Interviewer: The target is the MaoC/PaaZ C-terminal domain-containing protein from Virgibacillus, and the binder is a nanobody.
Target sequence: MKFHEFTVDDTFFTDEVHMTKEKIIEFAQAYDPQFLHTDEEAAKEGPYGSITASSFHVLIAVWSEFIKMDILGEDSRGSLGVDKIQWQGPVRPGDTLTGIFKVINIKEITDKTRGIVSLEATILNQRGQEVVKGKIEVFAAV
Starting nanobody: EVQLVESGGGVVQPGGSLRLSCVASRIPVRLLNIAWYRQTPGNQRDWLATITKGGTIDYADSVKGRFTVSRDNAKNTVYLQMNSLRPEDTALYYCRDLQNNYWGQGTLVTVSS

Computed backbone of the complex, before any changes:
């Protein structure tokens, strides 16, 4: 979609992501090697009573499903950033996640070759609980 | 926007069965993630089960083995089959579209001897 094709309140729903124990450990060993995400026995004694996924893994796994929807596709002109990201709850082995990406702001810039689309990202588990919430700002071609 | 209407509630004896329906309109149910909840007076809504558009089904431990979710795309309906009902299953039952955060009006189930 080009910049002018976005409207505030446009909402995109991703396909589901299955957070298996094996995927949780593999990601965390490489990218977030905290005991809470890698060591089942130690995590059992921790604040969540079980191993949990890295919050970065949760964000990236669901973001990948959004990108596969090809909404921006070839009209992508990079990203401005991520803002006000909040880790609102744990993700455990066996959880199923879905993403909700809502356009909350559209801004023309003096560049005239692209505009800013602000996306509110909400990640839900299978119980309907929000586990991640944040704002992601992207550039879309004019 | 989706609209959801629950039905099939009623009075049943312990050990009995009921089948609840969640009829969707305006959006095909095959595109929705539908969850079932129940609520007793003065308490929060408790999650029971979810069926995703991809066909993944999850149950709360309290109902696993007794309750079964299914979907009929031709009737645009999600069902909750409730077996081996107990007095503690007495509640107002809701279906919810998780993505749009839309709730039905609820259907009352009473399990009494």
């Amino acid at each position: 979609m080009k910049f002018h094709e976005f409207t505030v309140d446009d909402t995109f729903f991703t396909d589901e992501v299955h957070m298996t124990k094996e995927k949780i450990i593999e990601f965390a060993q490489a990218y977030d090697p905290q005991f809470l995400h890698t060591d089942e026995e130690a995590a059992k004694e921790g604040p969540y009573g079980s191993i949990t996924a890295s919050s970065f893994h949760v964000l990236i796994a669901v973001w990948s499903e959004f990108i596969k929807m090809d909404i921006l596709g070839e009209d992508s002109r990079g990203s401005l950033g991520v803002d006000k990201i909040q880790w609102q709850g744990p993700v455990r082995p066996g959880d199923t996640l879905t993403g909700i990406f809502k356009v909350i702001n559209i801004k023309e810039i003096t560049d005239k070759t692209r505009g800013i689309v602000s996306l509110e990202a909400t990640i839900l588990n299978q119980r309907g609980q929000e586990v991640v919430k944040g704002k992601i700002e992207v550039f879309a071609a004019v | 926007e989706v609209q959801l209407v629950e039905s099939g509630g009623g009075v049943v004896q312990p050990g009995g069965s009921l089948r609840l329906s969640c009829v969707a309109s305006r959006i095909p149910v095959r595109l929705l993630n539908i969850a079932w909840y129940r609520q007793t007076p003065g308490n929060q809504r408790d999650w029971l089960a979810t069926i995703t558009k991809g066909g993944t089904i999850d149950y709360a431990d309290s109902v696993k083995g007794r309750f079964t979710v299914s979907r009929d795309n031709a009737k645009n309906t999600v069902y909750l089959q409730m077996n081996s009902l107990r007095p503690e299953d007495t509640a107002l039952y809701y279906c919810r579209d998780l993505q749009n955060n839309y709730w039905g009006q609820g259907t009352l189930v009473t399990v009494s001897s």
All structures here are computed, and so is every call on whether a change strengthens, weakens or preserves binding; nothing is measured.

Interviewer: Numbering runs straight along each chain. The first substitution is K53R, in the nanobody's CDR2, where Lys53 forms a salt bridge with the target's Asp15. Would K53R be a step backward for this binder?

Designer: No, a step forward: binding is predicted to improve, and Arg53 joins the running best. It keeps the salt bridge with Asp15, and its side chain also hydrogen-bonds to the backbone of the target's Phe13 and packs against that residue. Elsewhere, the binder's Asp58 gains a hydrogen bond to target Thr96. Arginine is the larger cation, which probably lets it hold the charge pair and reach a neighbor too.

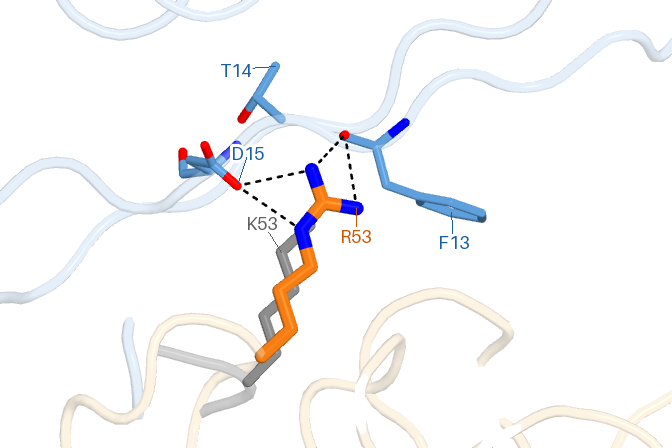
K53R in close-up, with the old side chain gray, the new one orange, and target residues Phe13, Thr14 and Asp15 blue. The close-ups each come from a single predicted structure, whose polar contacts are dashed; the text follows the consensus of the predictions, so the two can differ.

Interviewer: Next come two CDR2 substitutions together, G54S/T56S. In the running best, Gly54 only grazes the target's Glu16, while Thr56 hydrogen-bonds to and packs on Glu16 and His18. Describe the change in predicted affinity.

Designer: Predicted affinity falls, and by a lot, so the running best stands. The model finds no dependable pose, leaving no new contacts to read. Serine keeps threonine's hydroxyl but lacks its methyl group, so lost packing at 56 may contribute. The pair doesn't show which substitution does the harm.

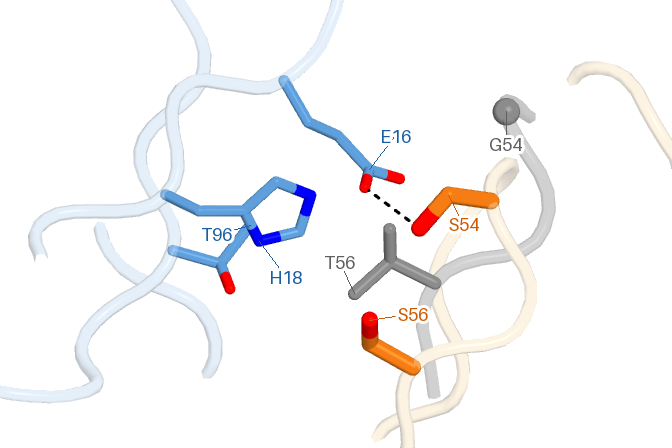
G54S/T56S in close-up, with target residues Glu16, His18 and Thr96.

Interviewer: Now CDR3. Gln99 packs on the target's Phe13. Label the Q99V variant as gain, loss, or neutral with respect to binding.

Designer: Loss, and a large one by prediction; Gln99 stays. The variant has no reliable placement on the target. Valine is shorter than glutamine and has no polar group, which may matter here, though packing on Phe13 alone doesn't explain so big a drop.

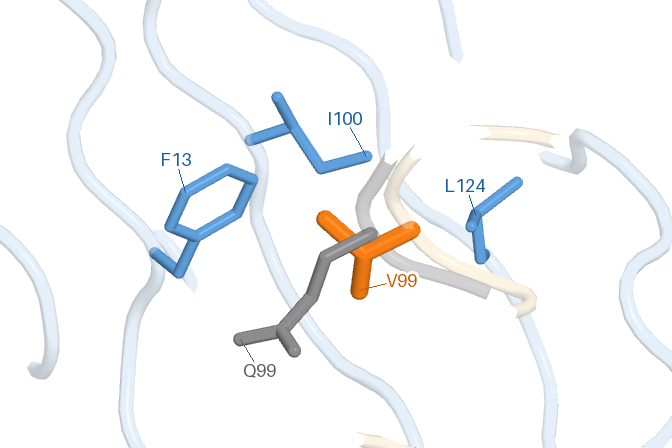
Q99V in close-up, with target residues Phe13, Ile100 and Leu124.

Interviewer: Back in CDR2, T50E/R53Q. Thr50's side chain hydrogen-bonds to the backbone of target Gln126, and Arg53 has the Asp15 and Phe13 contacts you described. Would this pair be a step backward?

Designer: Yes, binding is predicted to worsen greatly, and the running best is unchanged. No trustworthy interface emerges. Glutamine has no positive charge to pair with Asp15, a likely part of the problem, but Glu50 arrives at the same time and the blame can't be divided.

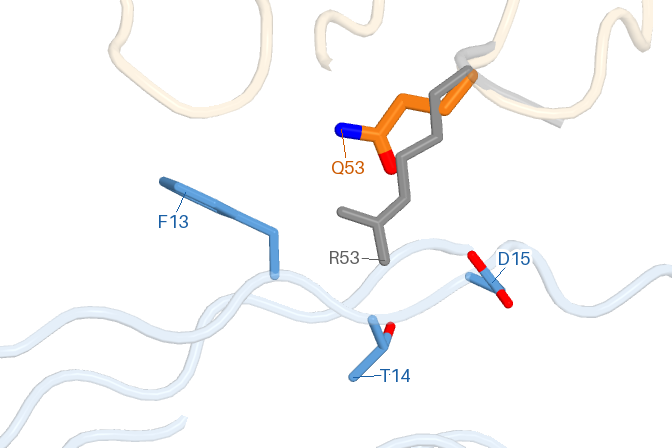
R53Q, from the T50E/R53Q variant, in close-up with target residues Phe13, Thr14 and Asp15.

Interviewer: G55E/R96M joins a CDR2 change to a CDR3 one. Gly55 makes only slight contact with the target's Glu16, and Arg96 only slight contact with Arg127 and Gly128. Describe the change in predicted affinity.

Designer: Predicted affinity drops sharply, so neither substitution is kept. The model can't settle on a pose. Glu55 would put a negative charge near the target's own Glu16, and that repulsion may hurt. The part played by Met96 is unknown.

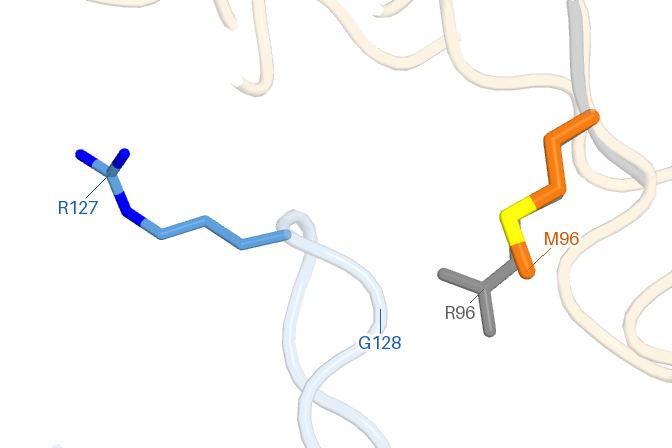
R96M, from the G55E/R96M variant, in close-up with target residues Arg127 and Gly128.

Interviewer: Position 99 again, this time Q99E on its own. Gln99 still packs on Phe13. Gain, loss, or neutral?

Designer: Loss, again predicted to be large, and glutamine remains in the running best. No pose can be relied on. The two side chains are nearly the same size, so the added negative charge is the obvious suspect, perhaps because nothing nearby offsets it.

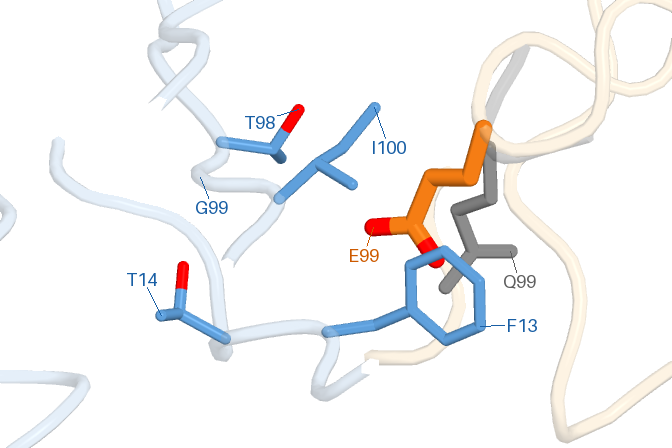
Q99E in close-up, with target residues Phe13, Thr14, Thr98, Gly99 and Ile100.

Interviewer: Beside it in CDR3, Leu98 packs on the target's Gly128. Would L98M be a step backward for this binder?

Designer: Yes, predicted binding worsens severely, and Leu98 stays. The model gives no clear binding mode. Both residues are nonpolar and similar in size, so the known contacts don't explain the result.

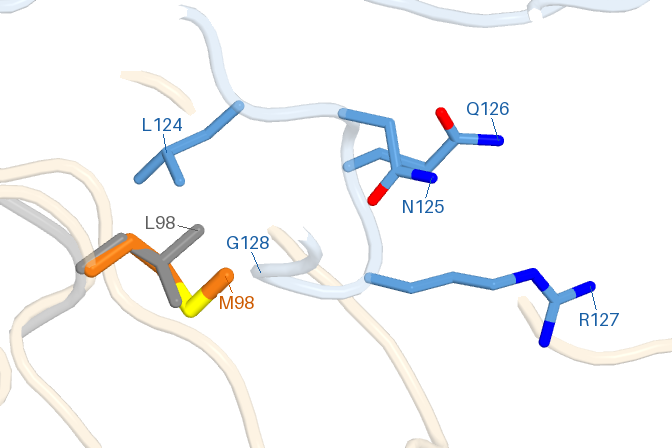
L98M in close-up, with target residues Leu124, Asn125, Gln126, Arg127 and Gly128.

Interviewer: R53V/T56H changes two CDR2 residues with real work to do: Arg53 on Asp15 and Phe13, Thr56 on Glu16 and His18. Describe the change in predicted affinity.

Designer: Predicted affinity falls steeply; the running best holds. The interface can't be modelled with any confidence. Valine can't form a salt bridge with Asp15, which probably costs something, but His56 changes alongside it and the two effects stay tangled.

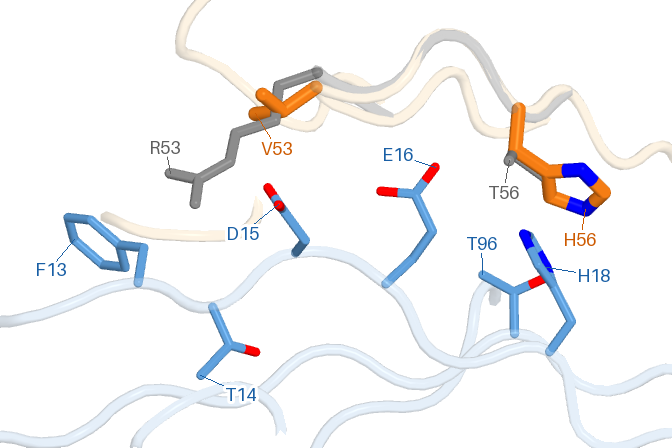
R53V/T56H in close-up, with target residues Phe13, Thr14, Asp15, Glu16 and His18 among those drawn.

Interviewer: G55D is a single substitution at the glycine that lightly touches Glu16. Label it.

Designer: Loss, predicted to be large, so Gly55 remains. The contacts are again unreadable. This time the harm belongs to position 55 alone. An acidic side chain near the target's acidic Glu16 is a plausible cause, as is the loss of glycine's flexibility.

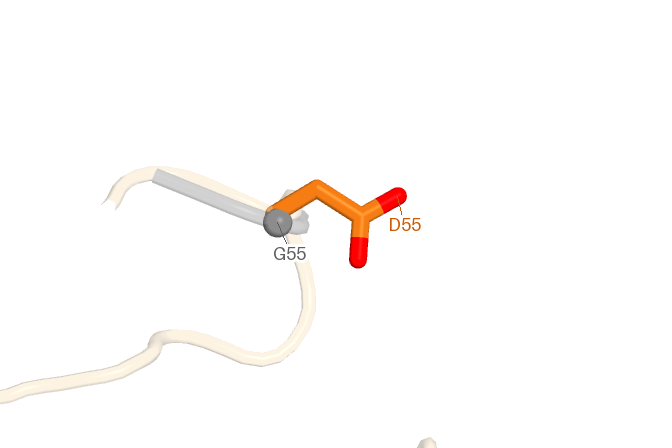
G55D in close-up, with no target residue near enough to be drawn.

Interviewer: D58F/Q99E pairs CDR2 with CDR3. Asp58 hydrogen-bonds to target Thr96 and packs on Gln126; Gln99 packs on Phe13. A step backward?

Designer: Yes, far backward by prediction, and nothing carries over. No believable pose appears. Phenylalanine can't replace aspartate's hydrogen bond, but Q99E already fails alone, so this variant says little about position 58.

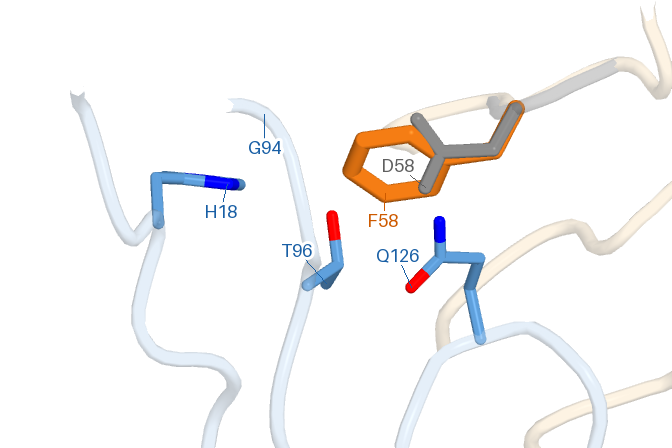
D58F, from the D58F/Q99E variant, in close-up with target residues His18, Gly94, Thr96 and Gln126.

Interviewer: T50I/T56N replaces both threonines. Thr50 bonds to the backbone of Gln126, and Thr56 engages Glu16 and His18. Describe the change in predicted affinity.

Designer: Predicted affinity collapses, and both threonines stay. The model offers no firm placement. Isoleucine's side chain can't hydrogen-bond, so the link to Gln126 would go, a likely cost. Asn56 may add its own.

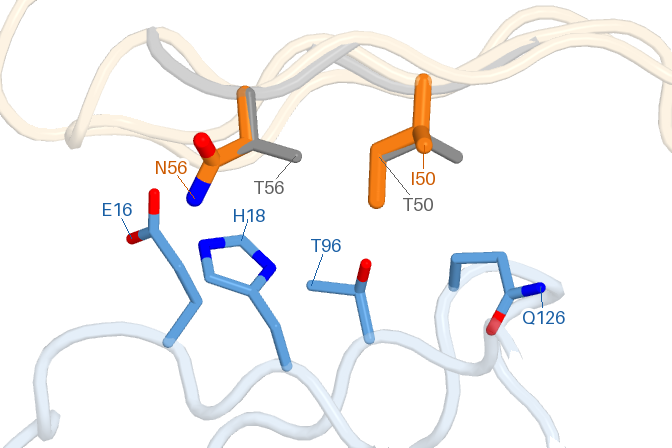
T50I/T56N in close-up, with target residues Glu16, His18, Thr96 and Gln126.

Interviewer: In CDR3, R96T/L98H. Arg96 grazes Arg127 and Gly128, and Leu98 packs on Gly128. Gain, loss, or neutral?

Designer: Loss, with a large predicted drop, so the running best is untouched. No usable pose results. Histidine is more polar than leucine and may suit this packing spot poorly, though Thr96 could share the blame.

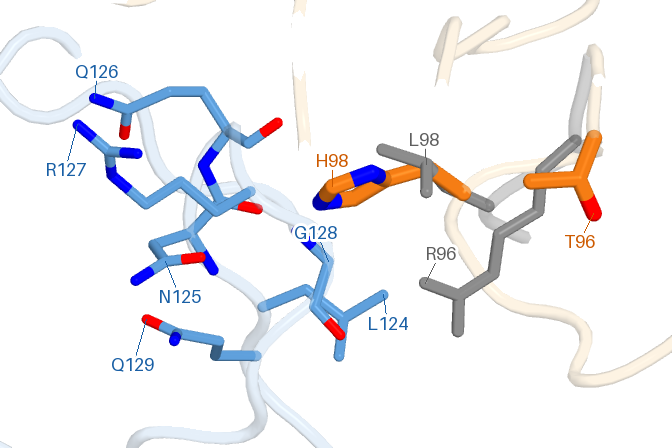
R96T/L98H in close-up, with target residues Leu124 to Gln129.

Interviewer: T50R/T56V returns to the two threonines and their contacts with Gln126, Glu16 and His18. Would it be a step backward?

Designer: Yes, binding is predicted to be much worse, and threonine stays at both positions. The pose is lost. Valine is close to threonine in shape but has no hydroxyl, so the hydrogen bonds at 56 probably matter. Arg50, far bulkier than threonine, may also interfere.

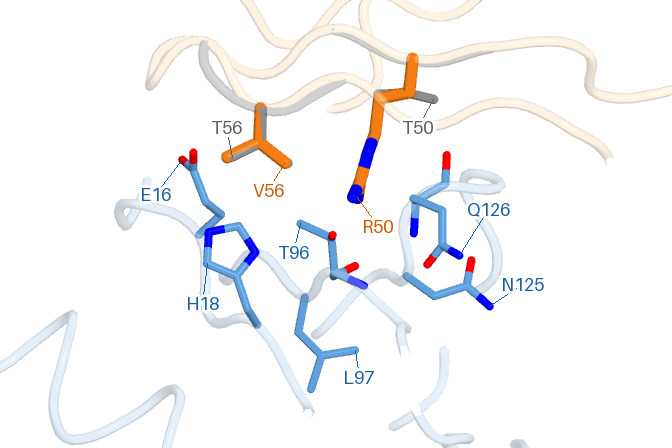
T50R/T56V in close-up, with target residues Glu16, His18, Thr96, Leu97, Asn125 and Gln126.

Interviewer: R96H/L98S revisits the CDR3 pair beside Arg127 and Gly128. Describe the change in predicted affinity.

Designer: Predicted affinity plunges, and neither substitution is adopted. Again, no interface can be trusted. Serine is small and polar, so it would supply little of leucine's nonpolar packing. His96 can't be judged separately.

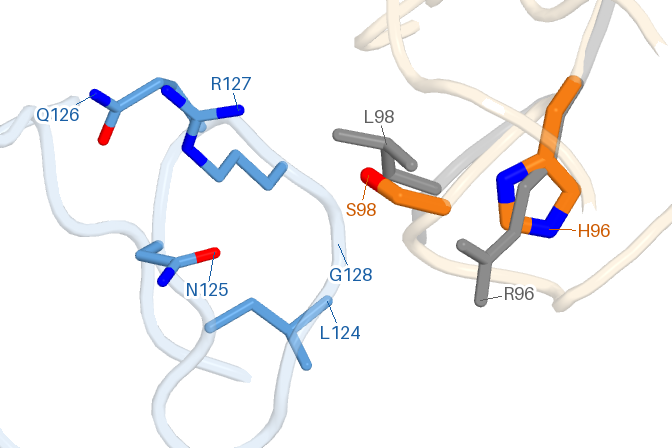
R96H/L98S in close-up, with target residues Leu124, Asn125, Gln126, Arg127 and Gly128.

Interviewer: Q99E comes back, now with a neighbor: Q99E/N100R. Gln99 packs on Phe13, which Asn100 just brushes. Label this variant.

Designer: Gain: binding is predicted to improve, and both substitutions enter the running best. Glu99 packs on the target's Phe13 and Ile100 and hydrogen-bonds to Thr98, while Arg100 packs on Phe13. There are trades elsewhere: Asp58 gains a hydrogen bond to Gln126, while Trp47 loses its contacts with Gln126 and Arg53 its bond to Phe13's backbone. Since Q99E fails alone, its success here depends on Arg100, perhaps because the positive charge offsets the negative one. N100R alone is untested.

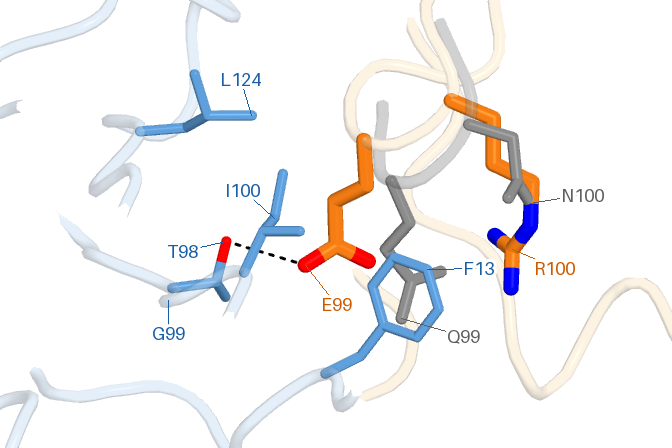
Q99E/N100R in close-up, with target residues Phe13, Thr98, Gly99, Ile100 and Leu124.

Interviewer: From that new running best, N33F/E99G. Asn33, in CDR1, barely meets Thr98; Glu99 has the contacts you just listed. A step backward?

Designer: Yes, a large one by prediction, so Asn33 and Glu99 stay. The model no longer finds a secure pose. Glycine has no side chain to replace glutamate's packing and hydrogen bond, a probable cost. Bulky Phe33 may add to it.

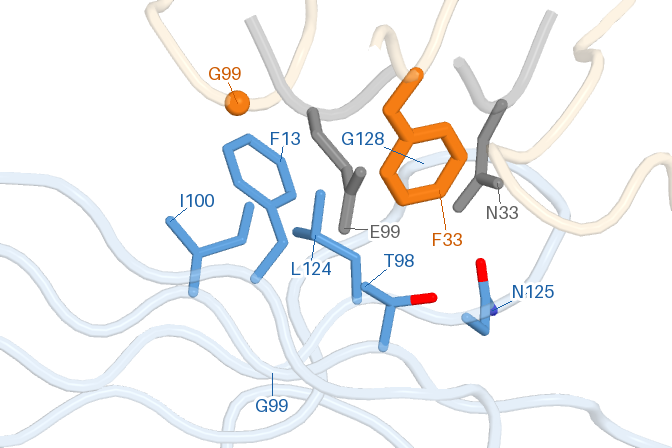
N33F/E99G in close-up, with target residues Phe13, Thr98, Gly99, Ile100 and Leu124 among those drawn.

Interviewer: L98I is a subtle one. Leu98 now packs on both Arg127 and Gly128. Describe the change in predicted affinity.

Designer: Predicted affinity rises, and Ile98 is carried forward. It packs on Gly128 but gives up Arg127, while the binder's Trp47 regains packing on Gln126. Isoleucine keeps the nonpolar character and size of leucine in a different shape, which may let Trp47 settle better.

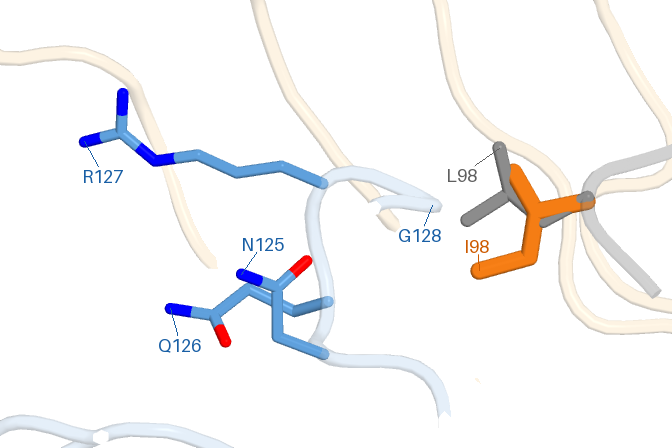
L98I in close-up, with target residues Asn125, Gln126, Arg127 and Gly128.

Interviewer: Last, N33V/G54R. Asn33 barely meets Thr98, and Gly54 barely meets Glu16. Gain, loss, or neutral?

Designer: Gain, as predicted, and both substitutions are kept. Arg54 packs on the target's Asp15 and Glu16 and forms a salt bridge with Asp15. Val33 makes no steady contact. Arginine's charge suits this acidic patch, so it probably helps, but the two substitutions are never separated.

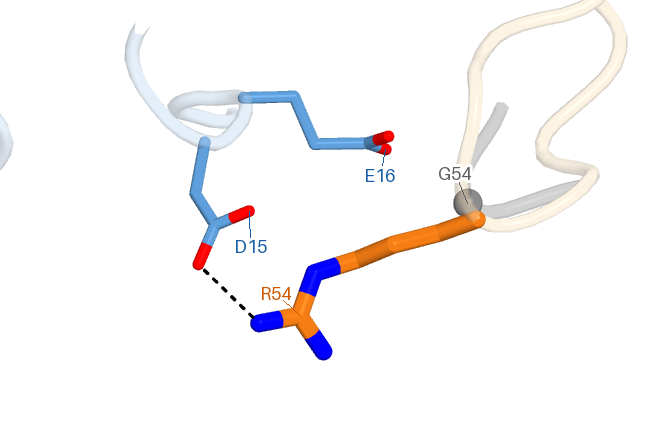
G54R, from the N33V/G54R variant, in close-up with target residues Asp15 and Glu16.

Interviewer: So which design ends up best?

Designer: The last one, carrying N33V/K53R/G54R/L98I/Q99E/N100R. It is predicted to bind far better than the start.
Final nanobody: EVQLVESGGGVVQPGGSLRLSCVASRIPVRLLVIAWYRQTPGNQRDWLATITRRGTIDYADSVKGRFTVSRDNAKNTVYLQMNSLRPEDTALYYCRDIERNYWGQGTLVTVSS

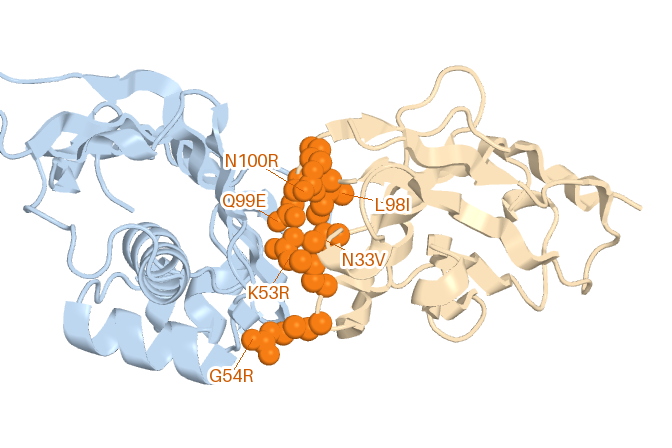
The whole final complex, with the target pale blue, the nanobody pale orange, and the side chains that differ from the start as orange spheres.

Interviewer: What does this target want from a binder?

Designer: The predictions favor positive charge facing Asp15. At 53, lysine works and arginine works better, while glutamine and valine appear only in failed pairs. Arg54 looks helpful too, with the doubt that Val33 came with it. Acidic residues at 55 are best avoided: aspartate fails there alone.

Threonine is the safe choice at 50 and 56, for its hydrogen bonds to Gln126's backbone and to Glu16. Every replacement tried there fails, though always in a pair. At 98, the predictions favor a nonpolar side chain of the right shape: isoleucine over leucine, with methionine failing in an earlier background. Glutamate at 99 reaches Phe13, Ile100 and Thr98, but should come with Arg100.

Tyr37, Trp47 and Thr52 also contact the target and are never varied, so keeping them is the cautious course. Asp58 and Arg96 change only in company, which leaves their own importance open.